# Mutating a minibinder against a Nitratifractor hemerythrin protein

The target is the hemerythrin HHE cation binding domain protein from Nitratifractor, or possibly one domain of it.

Target sequence: MFSLFEPKQRKLVKQWKKEHEELVILGEKVIGEYVKNNQEATKRYLKKFVDMAVDHLGSEDIEMFKMLRDTDMNDKKVEELIFQFQNSFKDTKMTLMKFLAKYVRDDAQFDEEFFDTFQNILEILKERINYEEDNLYLYLSLS

Starting minibinder: SSDSEESRAEIIEATIEAVEAILERLEEELESKETSKRDTIVKEDAVLDVALKFIRSVVREASDD

Predicted complex (target, then binder):
């Protein structure tokens, strides 16, 4: 496979898998700096994590909705996969939105509630990542 | 700056409440068969994506130079 001439969908899957790896690393760094009691580093990694997560989710959704709207090229398998995970997609963005409102502010304090909440967000993200790579991305890379 | 931060917090909370109300309405329209599941998913994500990016921009403006 030549990366210069890869089909668009395969290039996107490769990019999204790389973003998944980076998101997990950033999330673990947030946890690690919090455990070290380093509020400044926690804040820096949290900002990076959030920026990448928001952009990643938006990029995926744009491509998935193109697939849903293309009636001539509509892939029933992709539509079925998106329907199965509709609540997960919605839950991820809603959860992240509420988290941003509370913890990604200049005056935020990273307390035990923050730690518990962020661990839950990272778990939700990892579950979404695993499902995407095992199901949706595999299908997209073959088509 | 404290007043500005509280005002931003109010805007963000109002945005989240509006999003929740819109999502609830869209699900009701789906359950009553006024719309399709495909259209519902697209509309819900559009609302969530716009709101999420808006809230990020509000939070960034408060914290970045």
């Amino acid at each position: 496979m030549f990366s210069l001439f890869e089909p668009k969908q395969r290039k996107l899957v490769k990019q999204w898998k790389k973003e998944h790896e980076e998101l997990v690393i950033l999330g673990e760094k947030v946890i690690g700096e919090y455990v070290k009691n380093n509020q400044e580093a926690t804040k820096r990694y949290l900002k990076k994590f959030v920026d990448m997560a928001v952009d990643h989710l938006g990029s995926e959704d744009i491509e998935m909705f193109k697939m849903l709207r293309d009636t001539d090229m509509n892939d029933k398998k992709v539509e079925e996969l998106i329907f199965q995970f509709q609540n997960s997609f919605k839950d991820t963005k809603m959860t992240l939105m509420k988290f941003l409102a509370k913890y990604v502010r200049d005056d935020a304090q990273f307390d035990e509630e923050f730690f518990d909440t962020f661990q839950n967000i990272l778990e939700i993200l990892k579950e979404r990542i695993n499902y995407e790579e095992d199901n949706l991305y595999l299908y997209l890379s073959l088509s | 700056s404290s007043d500005s931060e509280e005002s931003r917090a109010e805007i963000i909370e109002a945005t989240i409440e509006a999003v929740e109300a819109i999502l609830e309405r869209l699900e009701e329209e789906l359950e009553s068969k006024e719309t399709s599941k495909r259209d519902t998913i697209v509309k819900e994500d559009a609302v969530l994506d716009v709101a999420l990016k808006f809230i990020r921009s509000v939070v960034r403006e408060a914290s970045d130079d």

Every structure and every effect on binding described here comes from computation, with nothing measured in the lab.

## Trial 1: I41A and V42F

The binder mutations I41A and V42F are predicted to be deleterious. In the binder's second helix, I41 rests against target F65, F83 and Q86, and the shorter alanine no longer reaches F65. The new F42 does, but its ring apparently cannot make up for the trimmed isoleucine. The starting design stays.

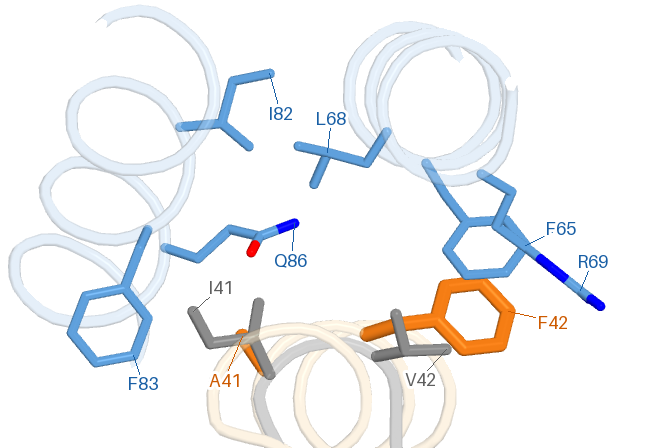
I41A and V42F near target F65, F83 and Q86, with old side chains in gray, new ones in orange and target residues in blue. Dashes in these pictures mark polar contacts in a single prediction; the discussion ignores those that don't recur across predictions.

## Trial 2: L52G and R56L

With L52G and R56L, the modelled interface deteriorates sharply. Binder L52 nestles among target V54, K93, L96 and M97, and glycine gives up all of that while also being a poor helix former. Leucine at 56 still meets target V54, but loses the arginine's salt bridge to D55 and hydrogen bond to the D51 backbone. Both mutations are dropped.

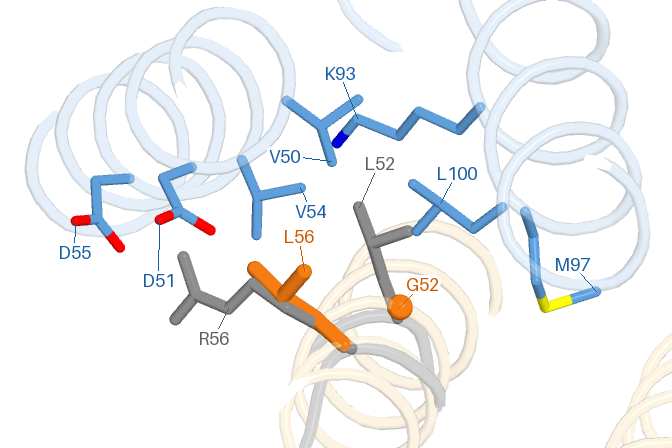
L52G and R56L, with target D51, V54, D55, K93 and M97.

## Trial 3: K37I and D49Q

K37I and D49Q together are predicted to be neutral. Binder K37 lies against target F83, whereas isoleucine only grazes Q86. Glutamine at 49 swaps a salt bridge with target K93 for hydrogen bonds to K93 and the V54 backbone, and touches G58. Gains and losses may cancel, and the starting design remains the best so far.

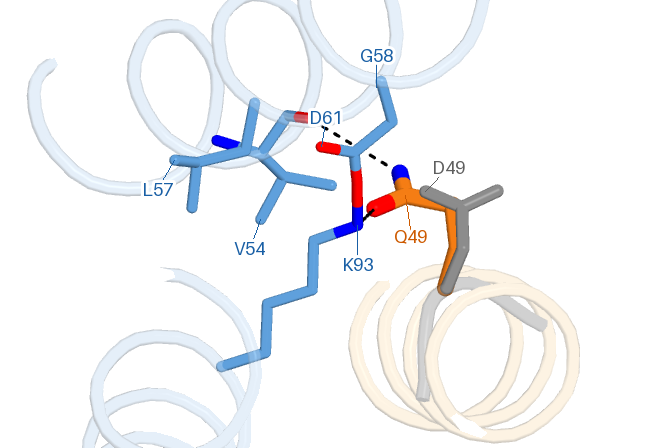
D49Q beside target V54, G58 and K93.

## Trial 4: I41V, D45L and V59I

I41V, D45L and V59I are predicted to be very harmful, and are discarded. The variant has no reliable placement on the target, so only the old contacts offer clues. Binder I41 and V59 change modestly, but D45L removes a salt bridge to target K93. That loss may outweigh any relief from taking an acid away from target D61.

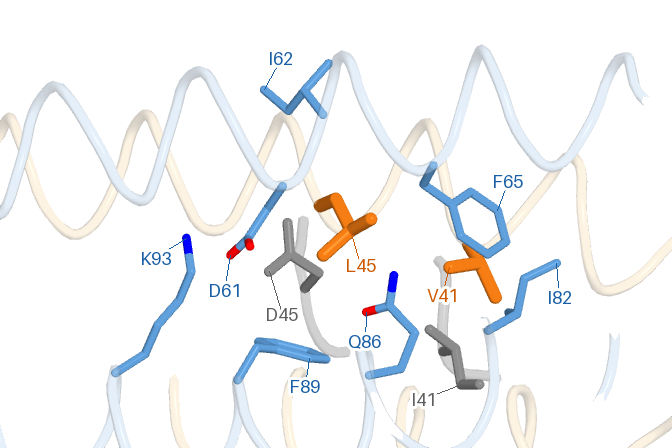
D45L and I41V, with target D61, F65, Q86 and K93.

## Trial 5: I16V, E44R and L52Q

The modelled interface deteriorates with I16V, E44R and L52Q. In the binder's first helix, V16 keeps the contacts with target M97 and K98. Arginine at 44 hydrogen-bonds to target Q86 and N87, but faces K90 with a like charge where glutamate formed a salt bridge. Q52 gains hydrogen bonds yet loses target L96 and M97, a plausible cost of putting an amide in a greasy patch. None is kept.

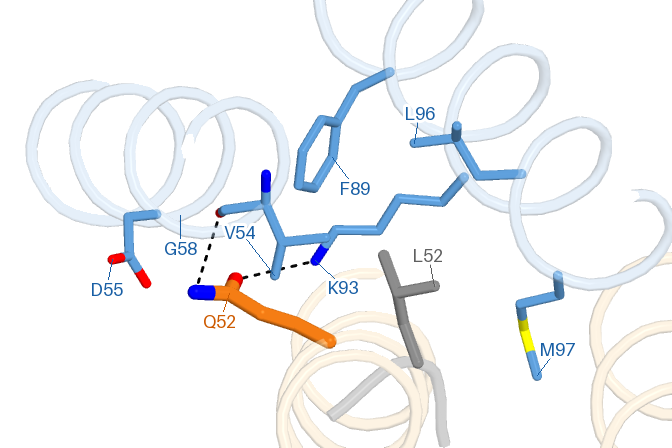
L52Q among target V54, K93, L96 and M97.

## Trial 6: I16T, E20S and V59L

I16T, E20S and V59L are predicted to be harmful. Binder T16 holds on to target M97 but not K98, and S20 loses the K98 salt bridge and most of its contact with M94. Leucine at 59 adds target L100 to its contact with V104. The shrinking side chains on the first helix are the likelier problem, and the set is dropped.

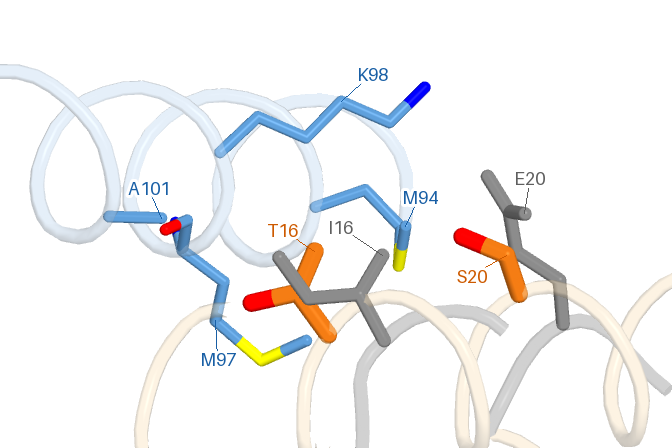
I16T and E20S facing target M94, M97 and K98.

## Trial 7: E44S, D45R and I55E

For E44S, D45R and I55E, the prediction is strongly deleterious, with no dependable bound structure. The binder loses the acids that paired with target K90 and K93, and I55E puts a charge where isoleucine met target M97 and L100. Burying a carboxylate there would probably be costly, though the three effects cannot be separated. The starting design stands.

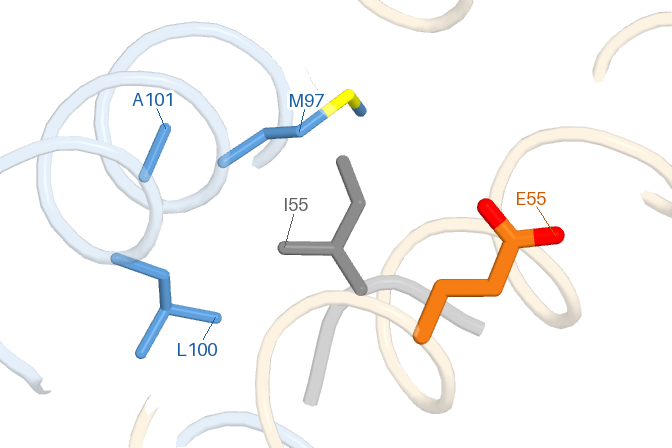
I55E near target M97, L100 and A101, with the variant laid onto the earlier design's pose.

## Trial 8: E5K, E20W and L23T

E5K, E20W and L23T, all in the binder's first helix, are predicted to be deleterious. K5 escapes the like charge of target D107 but forfeits a salt bridge with R105. W20 still touches target M94 but cannot pair with K98, and T23 loses the leucine's contact with K90. Each mutation gives something up, and none goes forward.

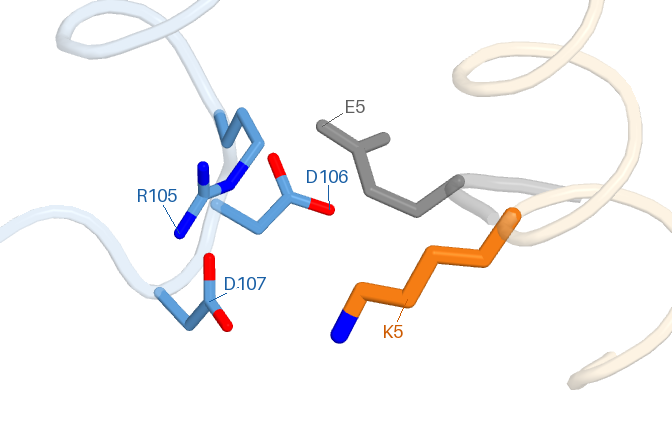
E5K beside target R105, D106 and D107.

## Trial 9: R38Y and E44K

With R38Y and E44K, the modelled interface improves. Binder R38 touched target L68, hydrogen-bonded to its backbone and formed a salt bridge with E79. Tyrosine instead lies against target R69 and hydrogen-bonds to the F65 backbone, so an aromatic ring may suit this spot.

Lysine at 44 gives up the links to target Q86 and K90 without making lasting new ones, and binder E27 and L48 also let go of K90. The contacts do not explain any benefit from E44K. Both mutations are carried forward in the new best design so far.

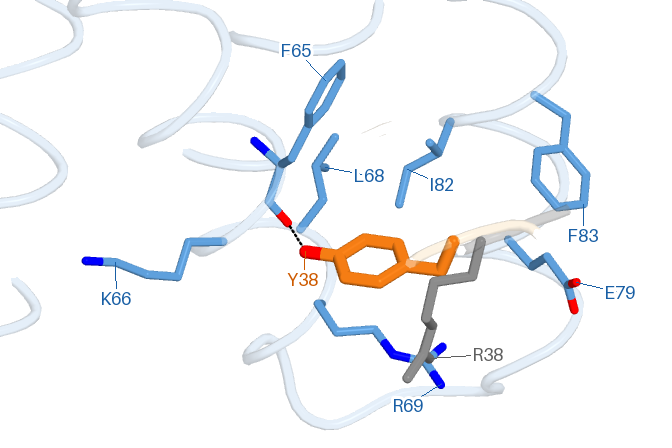
R38Y, with target F65, L68, R69 and E79.

## Trial 10: K37E, D45S and L48Y

K37E, D45S and L48Y are predicted to be severely harmful, leaving the binder without a well-defined position. Serine at 45 cannot form the salt bridge to target K93. Tyrosine may also be too bulky where binder L48 fits against target K93 and M94, while K37E reverses a charge beside F83. The trial 9 design stays.

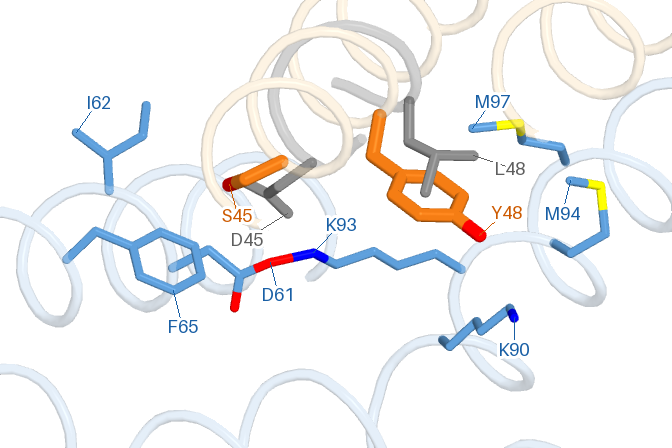
L48Y and D45S, with target D61, F65, K93 and M94.

## Trial 11: E5N, V19Y and A51Y

The modelled interface deteriorates greatly under E5N, V19Y and A51Y, and no trustworthy complex emerges. Binder V19 and A51 are small residues touching target M94 and M97, respectively. Tyrosines may simply not fit there, whatever E5N does near target D107. All three are set aside.

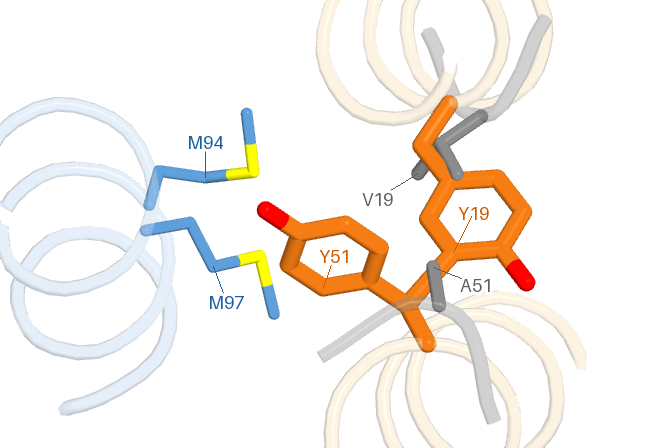
A51Y and V19Y near target M94 and M97.

## Trial 12: I12M, L48K and L52A

I12M, L48K and L52A are predicted to be highly deleterious and are not kept. How this variant binds is uncertain. Binder I12 touched target A101, but the larger chemical changes lie in the second helix: L48K brings a positive charge toward target K93, and L52A removes most of the side chain that met V54, L96 and M97. Either could undermine the hydrophobic center.

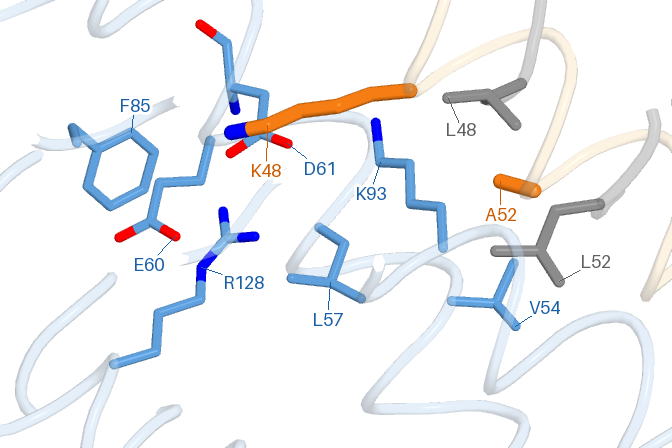
L48K and L52A with target V54, D61 and K93, the variant laid onto the earlier design's pose.

## Trial 13: K37H, A51L and A62Q

A strongly harmful effect is predicted for K37H, A51L and A62Q, again without a reliable bound arrangement. Binder K37 leaned on target F83, and A62 only skimmed D106. As in trial 11, a larger residue replaces binder A51 next to target M97, which suggests crowding without proving it. The best design so far is unchanged.

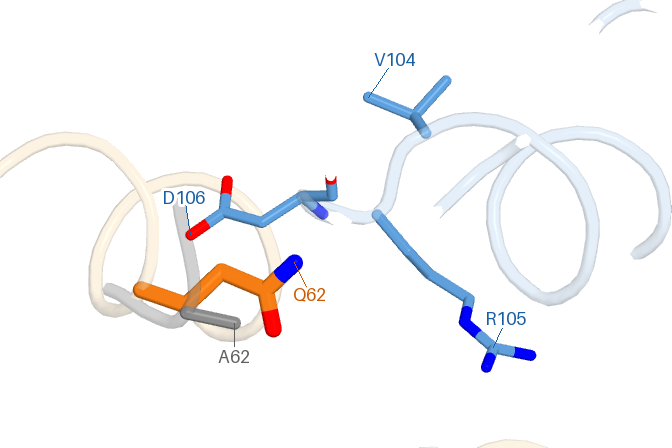
A62Q near target V104, R105 and D106.

## Trial 14: K37F and A46L

K37F and A46L are predicted to be harmful. Binder F37 spreads across target E79, I82 and F83, while position 46 makes no lasting target contact before or after. Nearby, binder Y38 loses its hydrogen bond to the target F65 backbone, and I41 shifts from F83 to I82. The new ring may gain its contacts at its neighbors' expense. The pair is dropped.

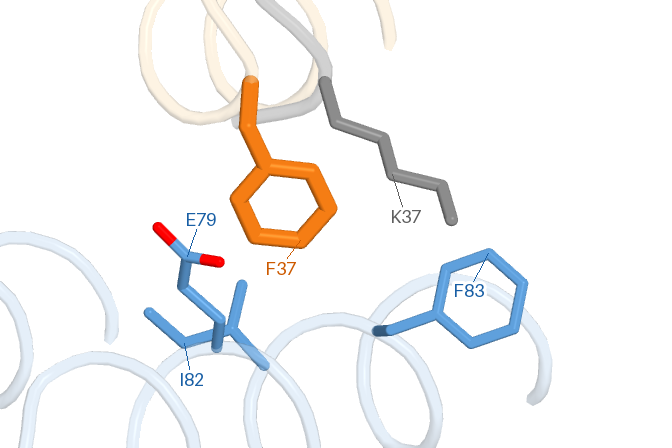
K37F with target E79, I82 and F83.

## Trial 15: I16F, D45E and R60E

I16F, D45E and R60E are predicted to be beneficial. Binder F16 keeps target M97 and K98 and extends to M94 and A101, a broad surface that plausibly suits a flat ring. Glutamate at 45 preserves the salt bridge to target K93 and now lies against I62, though it remains near D61. Binder V42 also gains contact with I62.

R60E turns a salt bridge with target D51 into a like-charge pairing, so it may be a passenger. Binder I12, V19 and E20 lose interactions too. No mutation can be credited alone, and all three enter the new best design so far.

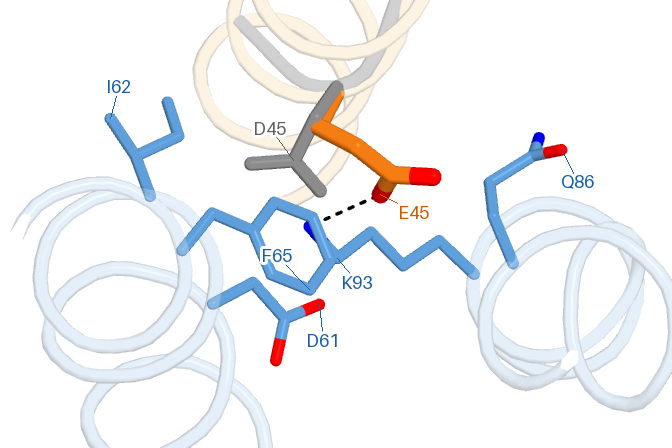
D45E, with target D61, I62, F65 and K93.

## Trial 16: E5P and A46Q

E5P and A46Q are predicted to be harmless, but no help. Proline removes the binder's like charge near target D107 and makes no lasting contact itself, while glutamine at 46 firms up a faint contact with target I62. Both positions seem peripheral, and the trial 15 design stays.

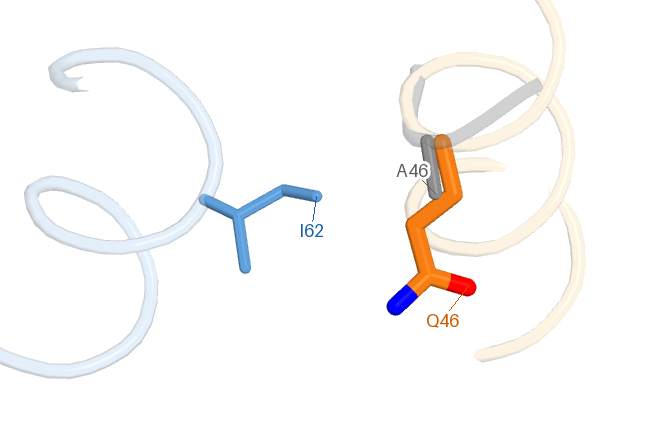
A46Q beside target I62.

## Trial 17: V42W, I55V and S63N

With V42W, I55V and S63N, the modelled interface deteriorates. Binder W42 touches only target I62, as valine did, and V55 exchanges L100 for M97. N63, in the binder's tail, gains contact with target R105 and D106, including a hydrogen bond to the D106 backbone. Meanwhile binder F16 loses target M94 and A101, and E45 loses I62, which may outweigh those gains. The set is discarded.

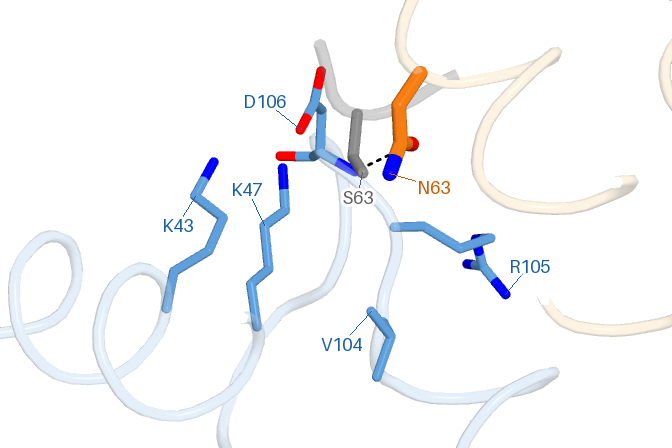
S63N near target V104, R105 and D106.

## Trial 18: E5Q and A51G

The predicted effect of E5Q and A51G is neutral. Binder Q5 sheds the charge near target D107 and only brushes it, while G51 keeps just a trace of contact with target M97. Position 51 seems to tolerate shrinking better than growing. Neither mutation is adopted.

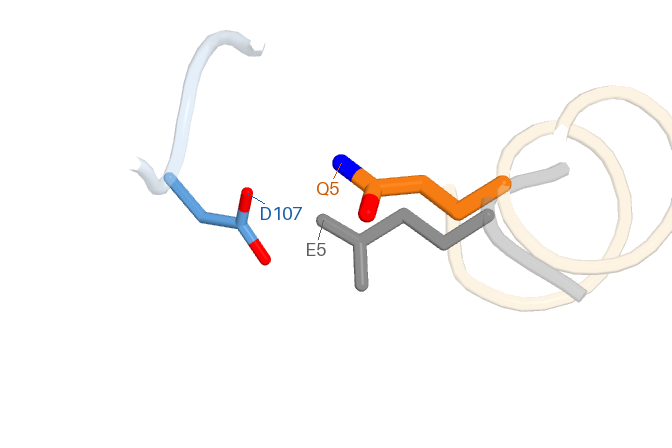
E5Q beside target D107.

## Trial 19: E5Q, F16Y and L52M

E5Q, F16Y and L52M are predicted to be strongly deleterious. Since E5Q was part of a neutral pair, suspicion falls on the other two. Binder Y16 hydrogen-bonds to the backbone of target M97 and K98 but loses A101, and M52 loses L96. Binder D49 also loses its salt bridge to target K93, and V42 and E45 leave I62. Even conservative swaps may unsettle this fit, and none is kept.

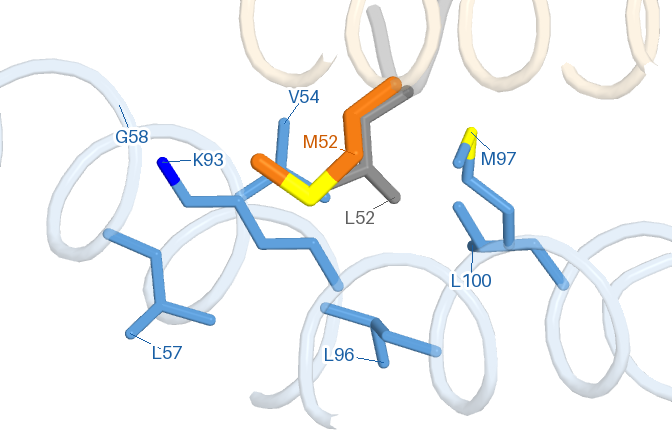
L52M among target V54, K93, L96 and M97.

## What this target wants from a binder

The overall best is the trial 15 design, which carries I16F, R38Y, E44K, D45E and R60E. Its interface is modelled with confidence and is predicted to be far better than the starting one.

Final sequence: SSDSEESRAEIIEATFEAVEAILERLEEELESKETSKYDTIVKKEAVLDVALKFIRSVVEEASDD

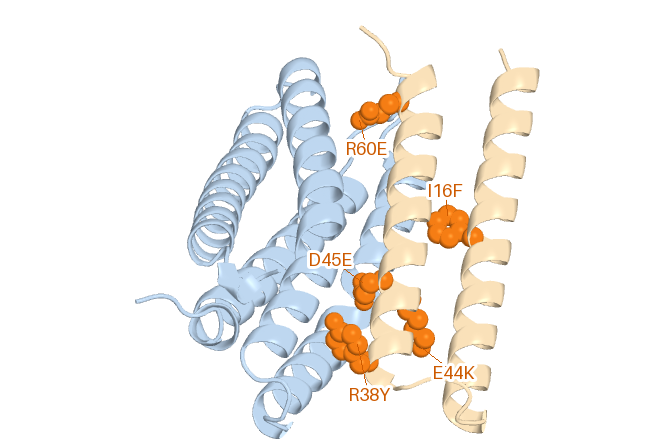
The final complex, with the target in pale blue, the binder in pale orange and side chains that differ from the start as orange spheres.

Mutations always came in groups, so these position-level lessons are inferences. The predictions favor a hydrophobic center, with binder L52 among target V54, K93, L96 and M97, supported by L48, I55 and V59. Every variant that replaced L52 fared worse. They also favor phenylalanine at binder 16 across target M94, M97, K98 and A101, along with Y38 and I41 around target F65.

Among charges, the predictions favor an acid at binder 45 paired with target K93, even with D61 nearby. Binder D49 shares that lysine, though glutamine appears acceptable there, and R56 pairs with target D51 and D55. Binder positions 5 and 46 seem to offer little.

The predictions argue against bulk at binder 51, small or polar residues at 52, charges at 48 or 55, and losing the acid at 45. New contacts at the edges do not appear to compensate for disturbing the center.